Target, an archaeal 6,7-dimethyl-8-ribityllumazine synthase: MGIAIVSSLFNEEITNEMRKSTKATARKLKAKISCEYAVPGVCDIPFALQKAFKRRDVQAAVVLGAVVKGETEHDRLIAEVAAHKCVGLSLKYEKPVGFGIIGPGATWAKARKRGKEYGERAMCAAVEMCKL

Starting minibinder: SDEDLLIDIRFAREAREALKKAKKEYGDKVIVMGWDDLDDDDDEDVVVFLFGLVRKNGDDDYTVGIVEVKIPINEVDKEKVAEKIKEKLEKENN

Predicted starting complex, target first:
């Protein structure tokens, strides 16, 4: 089972923890990481996800990002559009997506603590959904 | 920790099993996207599951939806998750 990791570099302190955690979880679940894409922001995730889903060695993906409350007046829109686009791509390619994007309503204090949990849970979701 | 991982595996499994029940009733593609804890210092913690819903309308025409399902953390199982998904889908259809 080959998993793609697509992650945002925005709020990299948080997303670095997510990447570390999701890779550690993949090893524990014996899931292969087929490729990784790092994109500038959460809104760029769907573009890279589409590239990953075109690959024959990718059966699922994990998307990782953080949208912290108050960084922009449009943080809710950014998070919602990314989520909707990821669901659409999952259907189009019939490949699961584990969703590890914090926000849009997360404070800095909470978000800085949640990278490990989100990375782990996104990988668990992706791996488990491959069994559906 | 290994205990956290086992809980996360269980939650992923319960959500997947709930989707099997939902697909039988609604027939559309539904995916588990993830979940999060809502810890607000109340007496009871809740888990919010995030599901993607896709209804194929035609060859390349899809309706995409995203629903949040809130369940007390001690009540998470496939039956409860499936019940909440059904309630949300019925309300989204107006």
């Amino acid at each position: 089972m080959g998993i793609a990791i697509v992650s945002s570099l925005f709020n990299e302190e948080i997303t670095n923890e997510m990447r570390k955690s999701t890779k550690a979880t993949a090893r524990k679940l014996k899931a292969k990481i087929s490729c990784e894409y790092a994109v500038p922001g959460v809104c760029d995730i769907p573009f890279a996800l589409q590239k990953a889903f075109k690959r024959r060695d990718v059966q699922a993906a994990v998307v990782l990002g953080a949208v912290v409350k108050g960084e922009t007046e449009h943080d809710r829109l950014i998070a919602e559009v990314a989520a909707h686009k990821c669901v659409g791509l999952s259907l189009k390619y019939e490949k699961p997506v584990g969703f590890g994007i914090i926000g849009p309503g997360a404070t800095w204090a909470k978000a800085r603590k949640r990278g490990k949990e989100y990375g782990e849970r996104a990988m668990c979701a992706a791996v488990e959904m491959c069994k559906l | 920790s290994d205990e956290d991982l086992l809980i996360d595996i269980r939650f992923a499994r319960e959500a997947r099993e709930a989707l099997k029940k939902a697909k039988k009733e609604y027939g559309d593609k539904v995916i588990v996207m993830g979940w999060d804890d809502l810890d607000d210092d109340d007496d009871e913690d809740v888990v919010v599951f995030l599901f993607g819903l896709v209804r194929k309308n035609g060859d390349d025409d899809y309706t995409v939806g995203i629903v949040e399902v809130k369940i007390p953390i001690n009540e998470v199982d496939k039956e409860k998750v499936a019940e909440k998904i059904k309630e949300k889908l019925e309300k989204e259809n107006n």

The site spans several target helices and an exposed strand. The binder's first helix lies against the target's Lys28, Leu29 and the stretch from Glu120 to Leu132. Its first strand pairs with target Phe99, and its other strands cover Ala83, His84, Val87 and Leu91. All structures and binding changes here are computed, and none has been confirmed by measurement.

The first design combines A12L and Y62H, which are predicted to impair binding severely. Binder Ala12, on the helix, sits against target Cys124 and Glu128, while Tyr62, on the third strand, touches target Leu91. The variant has no reliable modelled pose. Leucine may crowd the helix contact, but either substitution could be responsible.

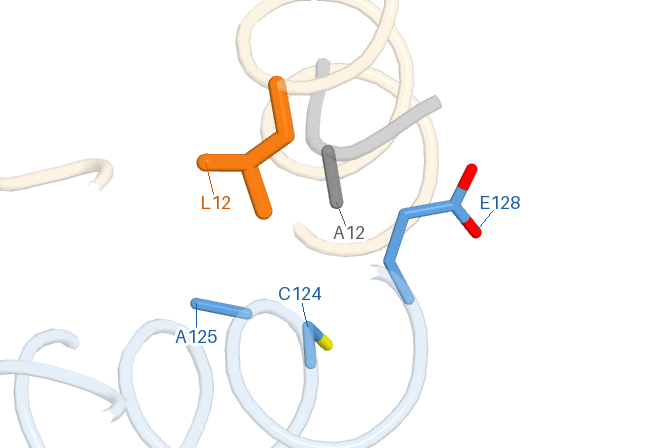
A12L beside target Cys124, Ala125 and Glu128, with the old side chain gray, the new one orange and target residues blue. Here and below, any dashes link polar atoms that lie close in one sampled model; the text counts only contacts that most of the models share.

W35F is predicted to be harmless, with no gain. Either ring at this first-strand position rests on target Arg121, suggesting that tryptophan's extra bulk is dispensable. The starting design remains the current lead.

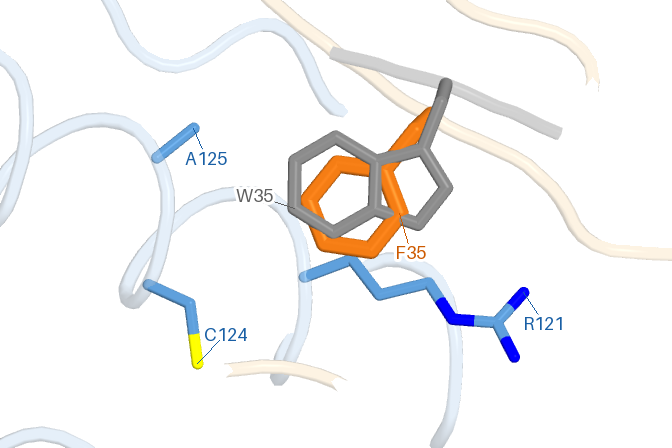
W35F beside target Arg121, Cys124 and Ala125.

With R16M and D39M, predicted binding is greatly impaired. The binder's helical Arg16 forms a salt bridge with target Glu128, hydrogen-bonds to its backbone and lies against Lys131 and Leu132. Binder Asp39, in a loop, only grazes target Lys110. No dependable pose emerges. Losing arginine's polar interactions is the likelier cause, though the pairing leaves that unproven.

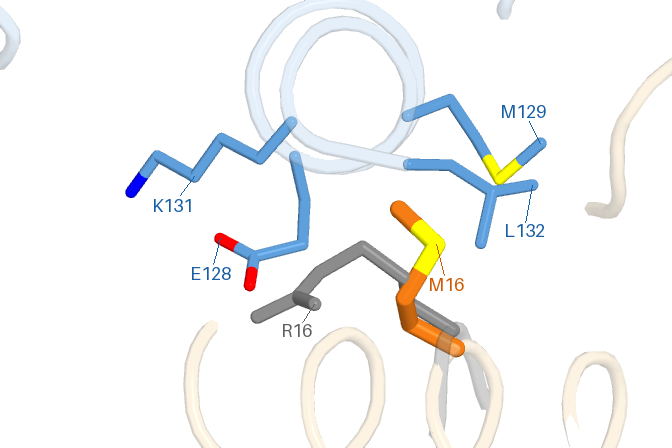
R16M overlaid on the earlier pose, near target Glu128, Lys131 and Leu132.

D4W is predicted to be very harmful. Binder Asp4, at the start of the helix, hardly reaches target Glu120, and the tryptophan variant cannot be placed with confidence. So faint an original contact does not explain the loss.

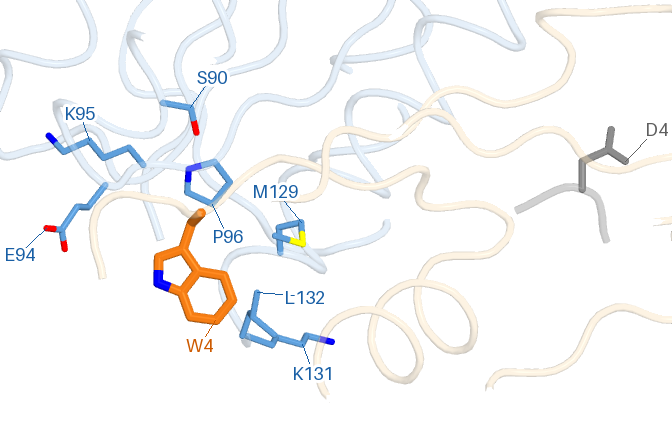
D4W overlaid on the earlier pose, with target Ser90, Glu94, Lys95 and Met129.

A12M with L19E is predicted to impair binding sharply, and the pose is again uncertain. Methionine enlarges the binder side chain facing target Cys124 and Glu128. Further along the helix, glutamate puts a charge where leucine met the nonpolar target residues Met129 and Leu132. Either could be costly.

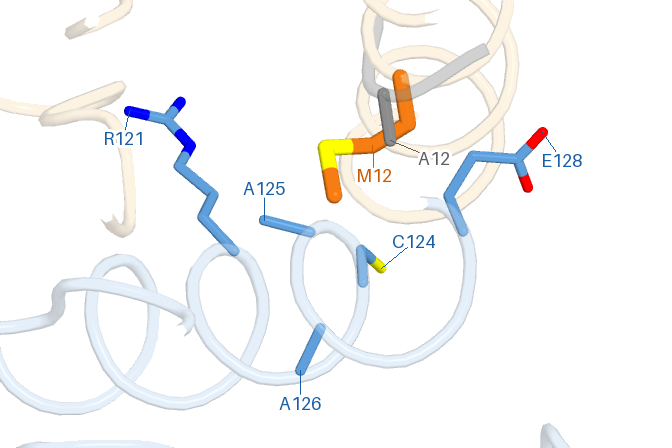
A12M overlaid on the earlier pose, near target Cys124, Ala125 and Glu128.

On its own, A12F is predicted to be highly harmful. Alanine's fit against target Cys124 and Glu128 gives way to a complex with no trustworthy pose. All three larger residues tried here appear in poor designs, so I infer that the helices approach too closely for much more than a methyl group.

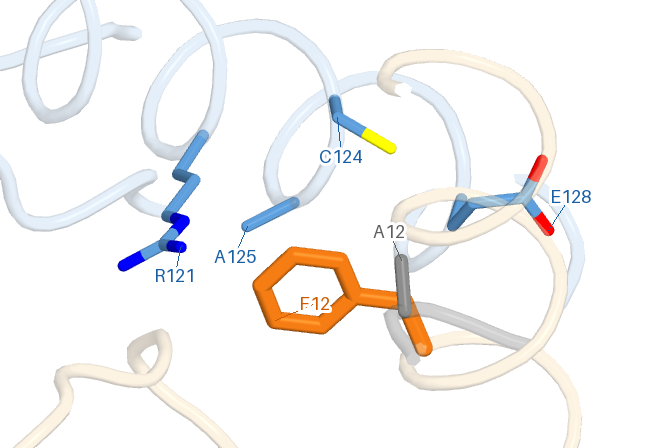
A12F beside target Arg121, Cys124, Ala125 and Glu128.

V32L and G34N, both on the first strand, are together predicted to improve binding. Leucine keeps valine's contact with target Met129 and also reaches Ala125. Where glycine only brushed target Phe99, asparagine hydrogen-bonds to its backbone and fits against both Phe99 and Arg121. Fuller packing and a satisfied backbone group could each contribute. This design becomes the current lead.

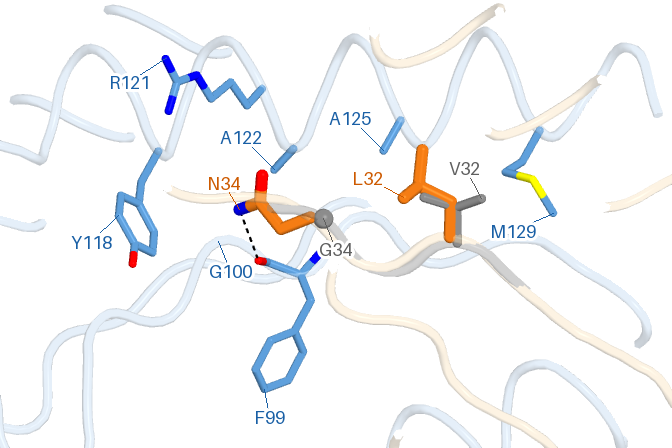
V32L and G34N among target Phe99, Arg121, Ala125 and Met129.

Adding V54R is predicted to be helpful, and it is carried forward. Valine on the binder's second strand lay against target Leu91, whereas arginine scarcely touches it, and binder Lys29 loses its contact with Leu91 too. The contacts do not account for the gain.

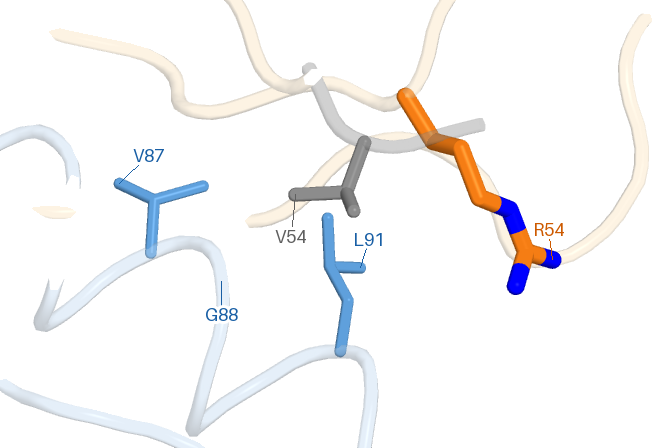
V54R near target Val87, Gly88 and Leu91.

The helix substitutions L5M and L19M are predicted to impair binding badly. Binder Met5 keeps leucine's contacts with target Lys28 and Glu120 and adds Thr25, while position 19 still meets target Met129. Elsewhere, the binder gains packing on target Leu91, but its Val64 loses target His84. These shifts offer no clear explanation, although ordering two flexible methionines may carry a cost.

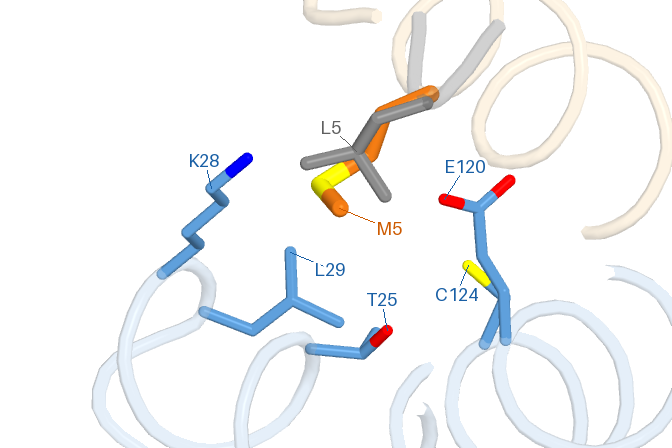
L5M near target Thr25, Lys28, Leu29 and Glu120.

Pairing K23L with I31Y is predicted to be harmful. On the helix, leucine just reaches target Leu132, where lysine had no lasting contact. On the first strand, isoleucine touched target Val87 and Met129, while tyrosine gives up Met129 and spreads across Val87, Ser90, Leu91 and Val97. Binder Val64 again loses target His84. The ring may nudge the sheet out of position, but its effect cannot be separated from that of K23L.

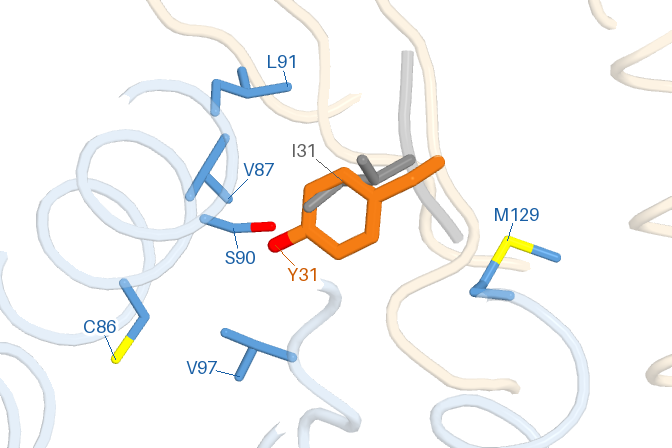
I31Y among target Val87, Ser90, Leu91, Val97 and Met129.

D8N plus L19I, both in the helix, is predicted to improve binding. Binder Asp8 had a salt bridge with target Arg121 but sat close to the negative Glu120. Neutral asparagine can both donate and accept hydrogen bonds, and it makes them with Glu117, Glu120 and Arg121. Isoleucine preserves the contact with target Met129.

Nearby, binder Asn34 gains a hydrogen bond to the backbone of target Tyr118 and packing against Tyr118 and Ala122, while binder Asp36 loses its hydrogen bond to Tyr118. Relief of charge repulsion is a plausible reason for the gain, though D8N is not tested alone. Both substitutions join the current lead.

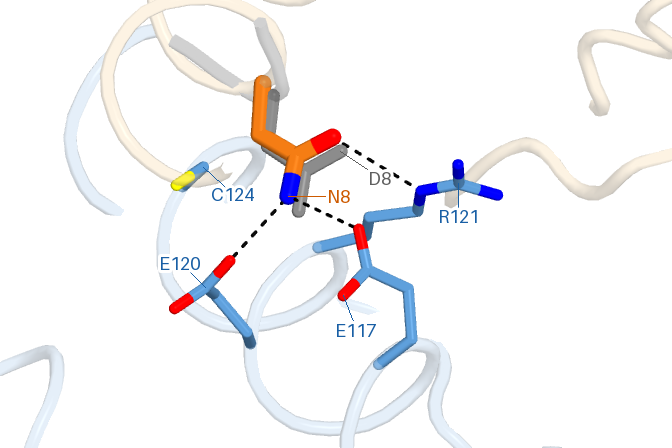
D8N beside target Glu117, Glu120 and Arg121.

Y26F with W35F is predicted to leave binding about the same. Neither ring at helix position 26 makes sustained contact with the target, and binder Phe35 again covers target Arg121. Binder Arg13 and Arg16 lose packing on target Glu128, and binder Asp39 loses a salt bridge to target Lys110, without evident cost. The current lead stays.

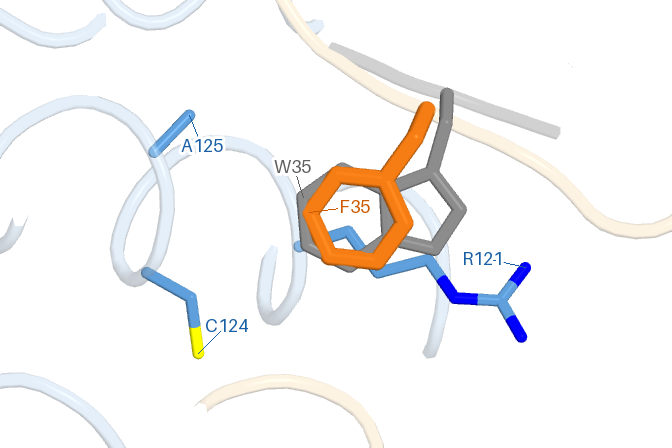
W35F beside target Arg121, Cys124 and Ala125.

For I9L, the prediction is neutral. Leucine at this helix position retains isoleucine's contact with target Leu29 and adds Cys124, while the same Glu128 and Lys110 contacts drop away. Either branched hydrophobe seems adequate, and the substitution is not kept.

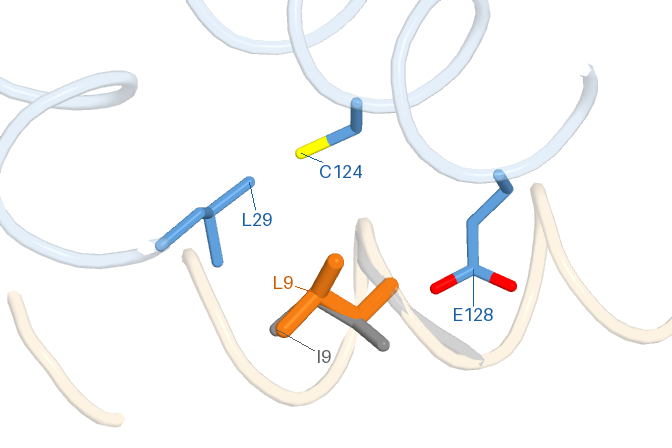
I9L near target Leu29, Cys124 and Glu128.

W35F and D37I together are predicted to be harmless, and are likewise left behind. On the first strand, phenylalanine still lies on target Arg121, and isoleucine replaces aspartate's salt bridge to that arginine with nonpolar contact. Those Glu128 and Lys110 contacts disappear again. The bridge from position 37 looks replaceable, perhaps because binder Asp36 also pairs with Arg121.

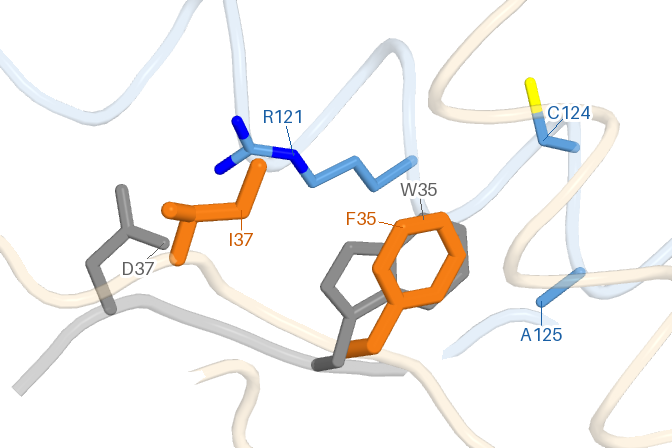
W35F and D37I near target Arg121, Cys124 and Ala125.

Combining M33L and L50M makes no real difference to predicted binding, so the current lead is unchanged. Binder residue 33, on the first strand, still touches target Val87 and Phe99 and keeps its backbone hydrogen bond to Phe99. Residue 50, on the second strand, also stays against Phe99. This patch appears to accept either arrangement of similarly sized hydrophobes.

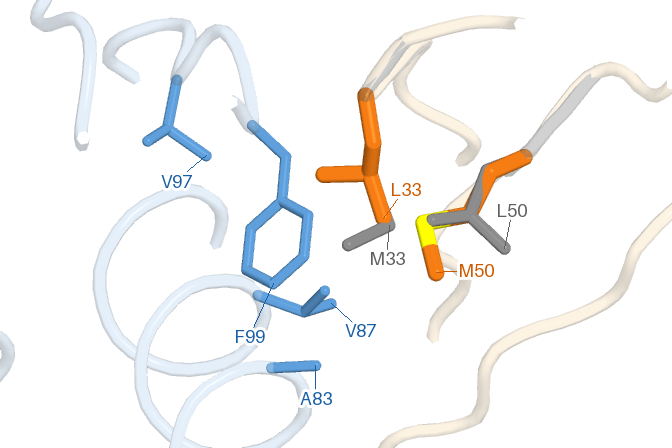
M33L and L50M near target Ala83, Val87, Val97 and Phe99.

L32M is predicted to impair binding substantially. Methionine touches target Ala125 and Met129 just as leucine does. However, binder Asn34 loses its backbone hydrogen bond and packing with target Tyr118, and binder Asn8 loses packing on target Arg121. Binder Asp36 regains its hydrogen bond to Tyr118 but now lies near the like-charged target Glu117. The longer, unbranched side chain may seat the strand differently and disturb this polar network.

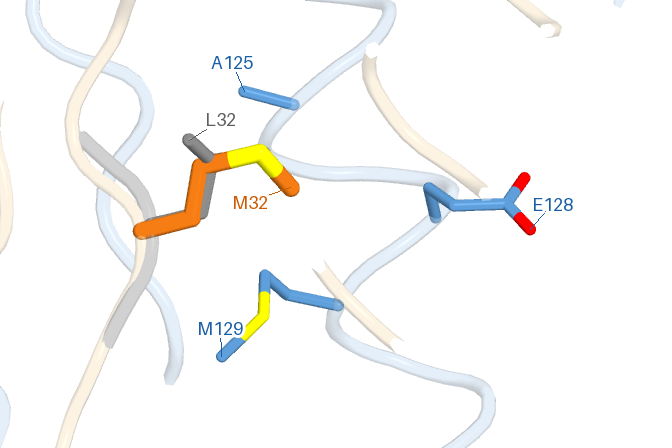
L32M beside target Ala125, Glu128 and Met129.

The best design overall carries D8N, L19I, V32L, G34N and V54R. It is predicted to bind far better than the starting design, with a confidently modelled interface.

Its sequence: SDEDLLINIRFAREAREAIKKAKKEYGDKVILMNWDDLDDDDDEDVVVFLFGLRRKNGDDDYTVGIVEVKIPINEVDKEKVAEKIKEKLEKENN

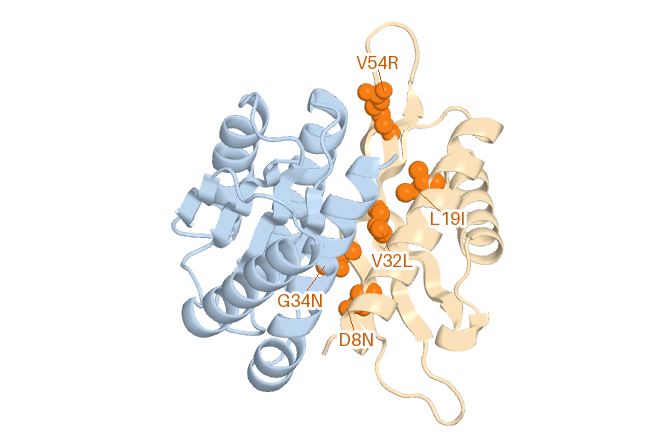
The final complex, with the target pale blue, the binder pale orange and side chains that differ from the start shown as orange spheres.

For this target, the predictions favor a binder strand paired with Phe99 and a helix held close to Cys124 and Glu128. On the binder's helix, that means a small alanine at 12 and, probably, an arginine at 16 to engage target Glu128. Branched hydrophobes at 5, 9 and 19 meet target Lys28, Leu29 and Met129 respectively, and a neutral amide at 8 suits the mixed charges of target Glu117, Glu120 and Arg121.

On the binder's sheet, the favored pattern has leucine at 32 against target Ala125 and Met129, asparagine at 34 bonding to the target backbone, and aspartate at 36 pairing with target Arg114 and Arg121. Medium-sized hydrophobes at 31, 33, 50, 64 and 66 cover the patch around target Val87 and Phe99. Arginine at 54 is favored for reasons that remain unclear, while binder positions 9, 26, 33, 35, 37 and 50 allow some variation.

The predictions argue most directly against bulk at binder position 12, tryptophan at 4 and methionine at 32. They also caution against methionine at 5, 16 or 19, glutamate at 19 and tyrosine at 31, although each of those appears only alongside another substitution.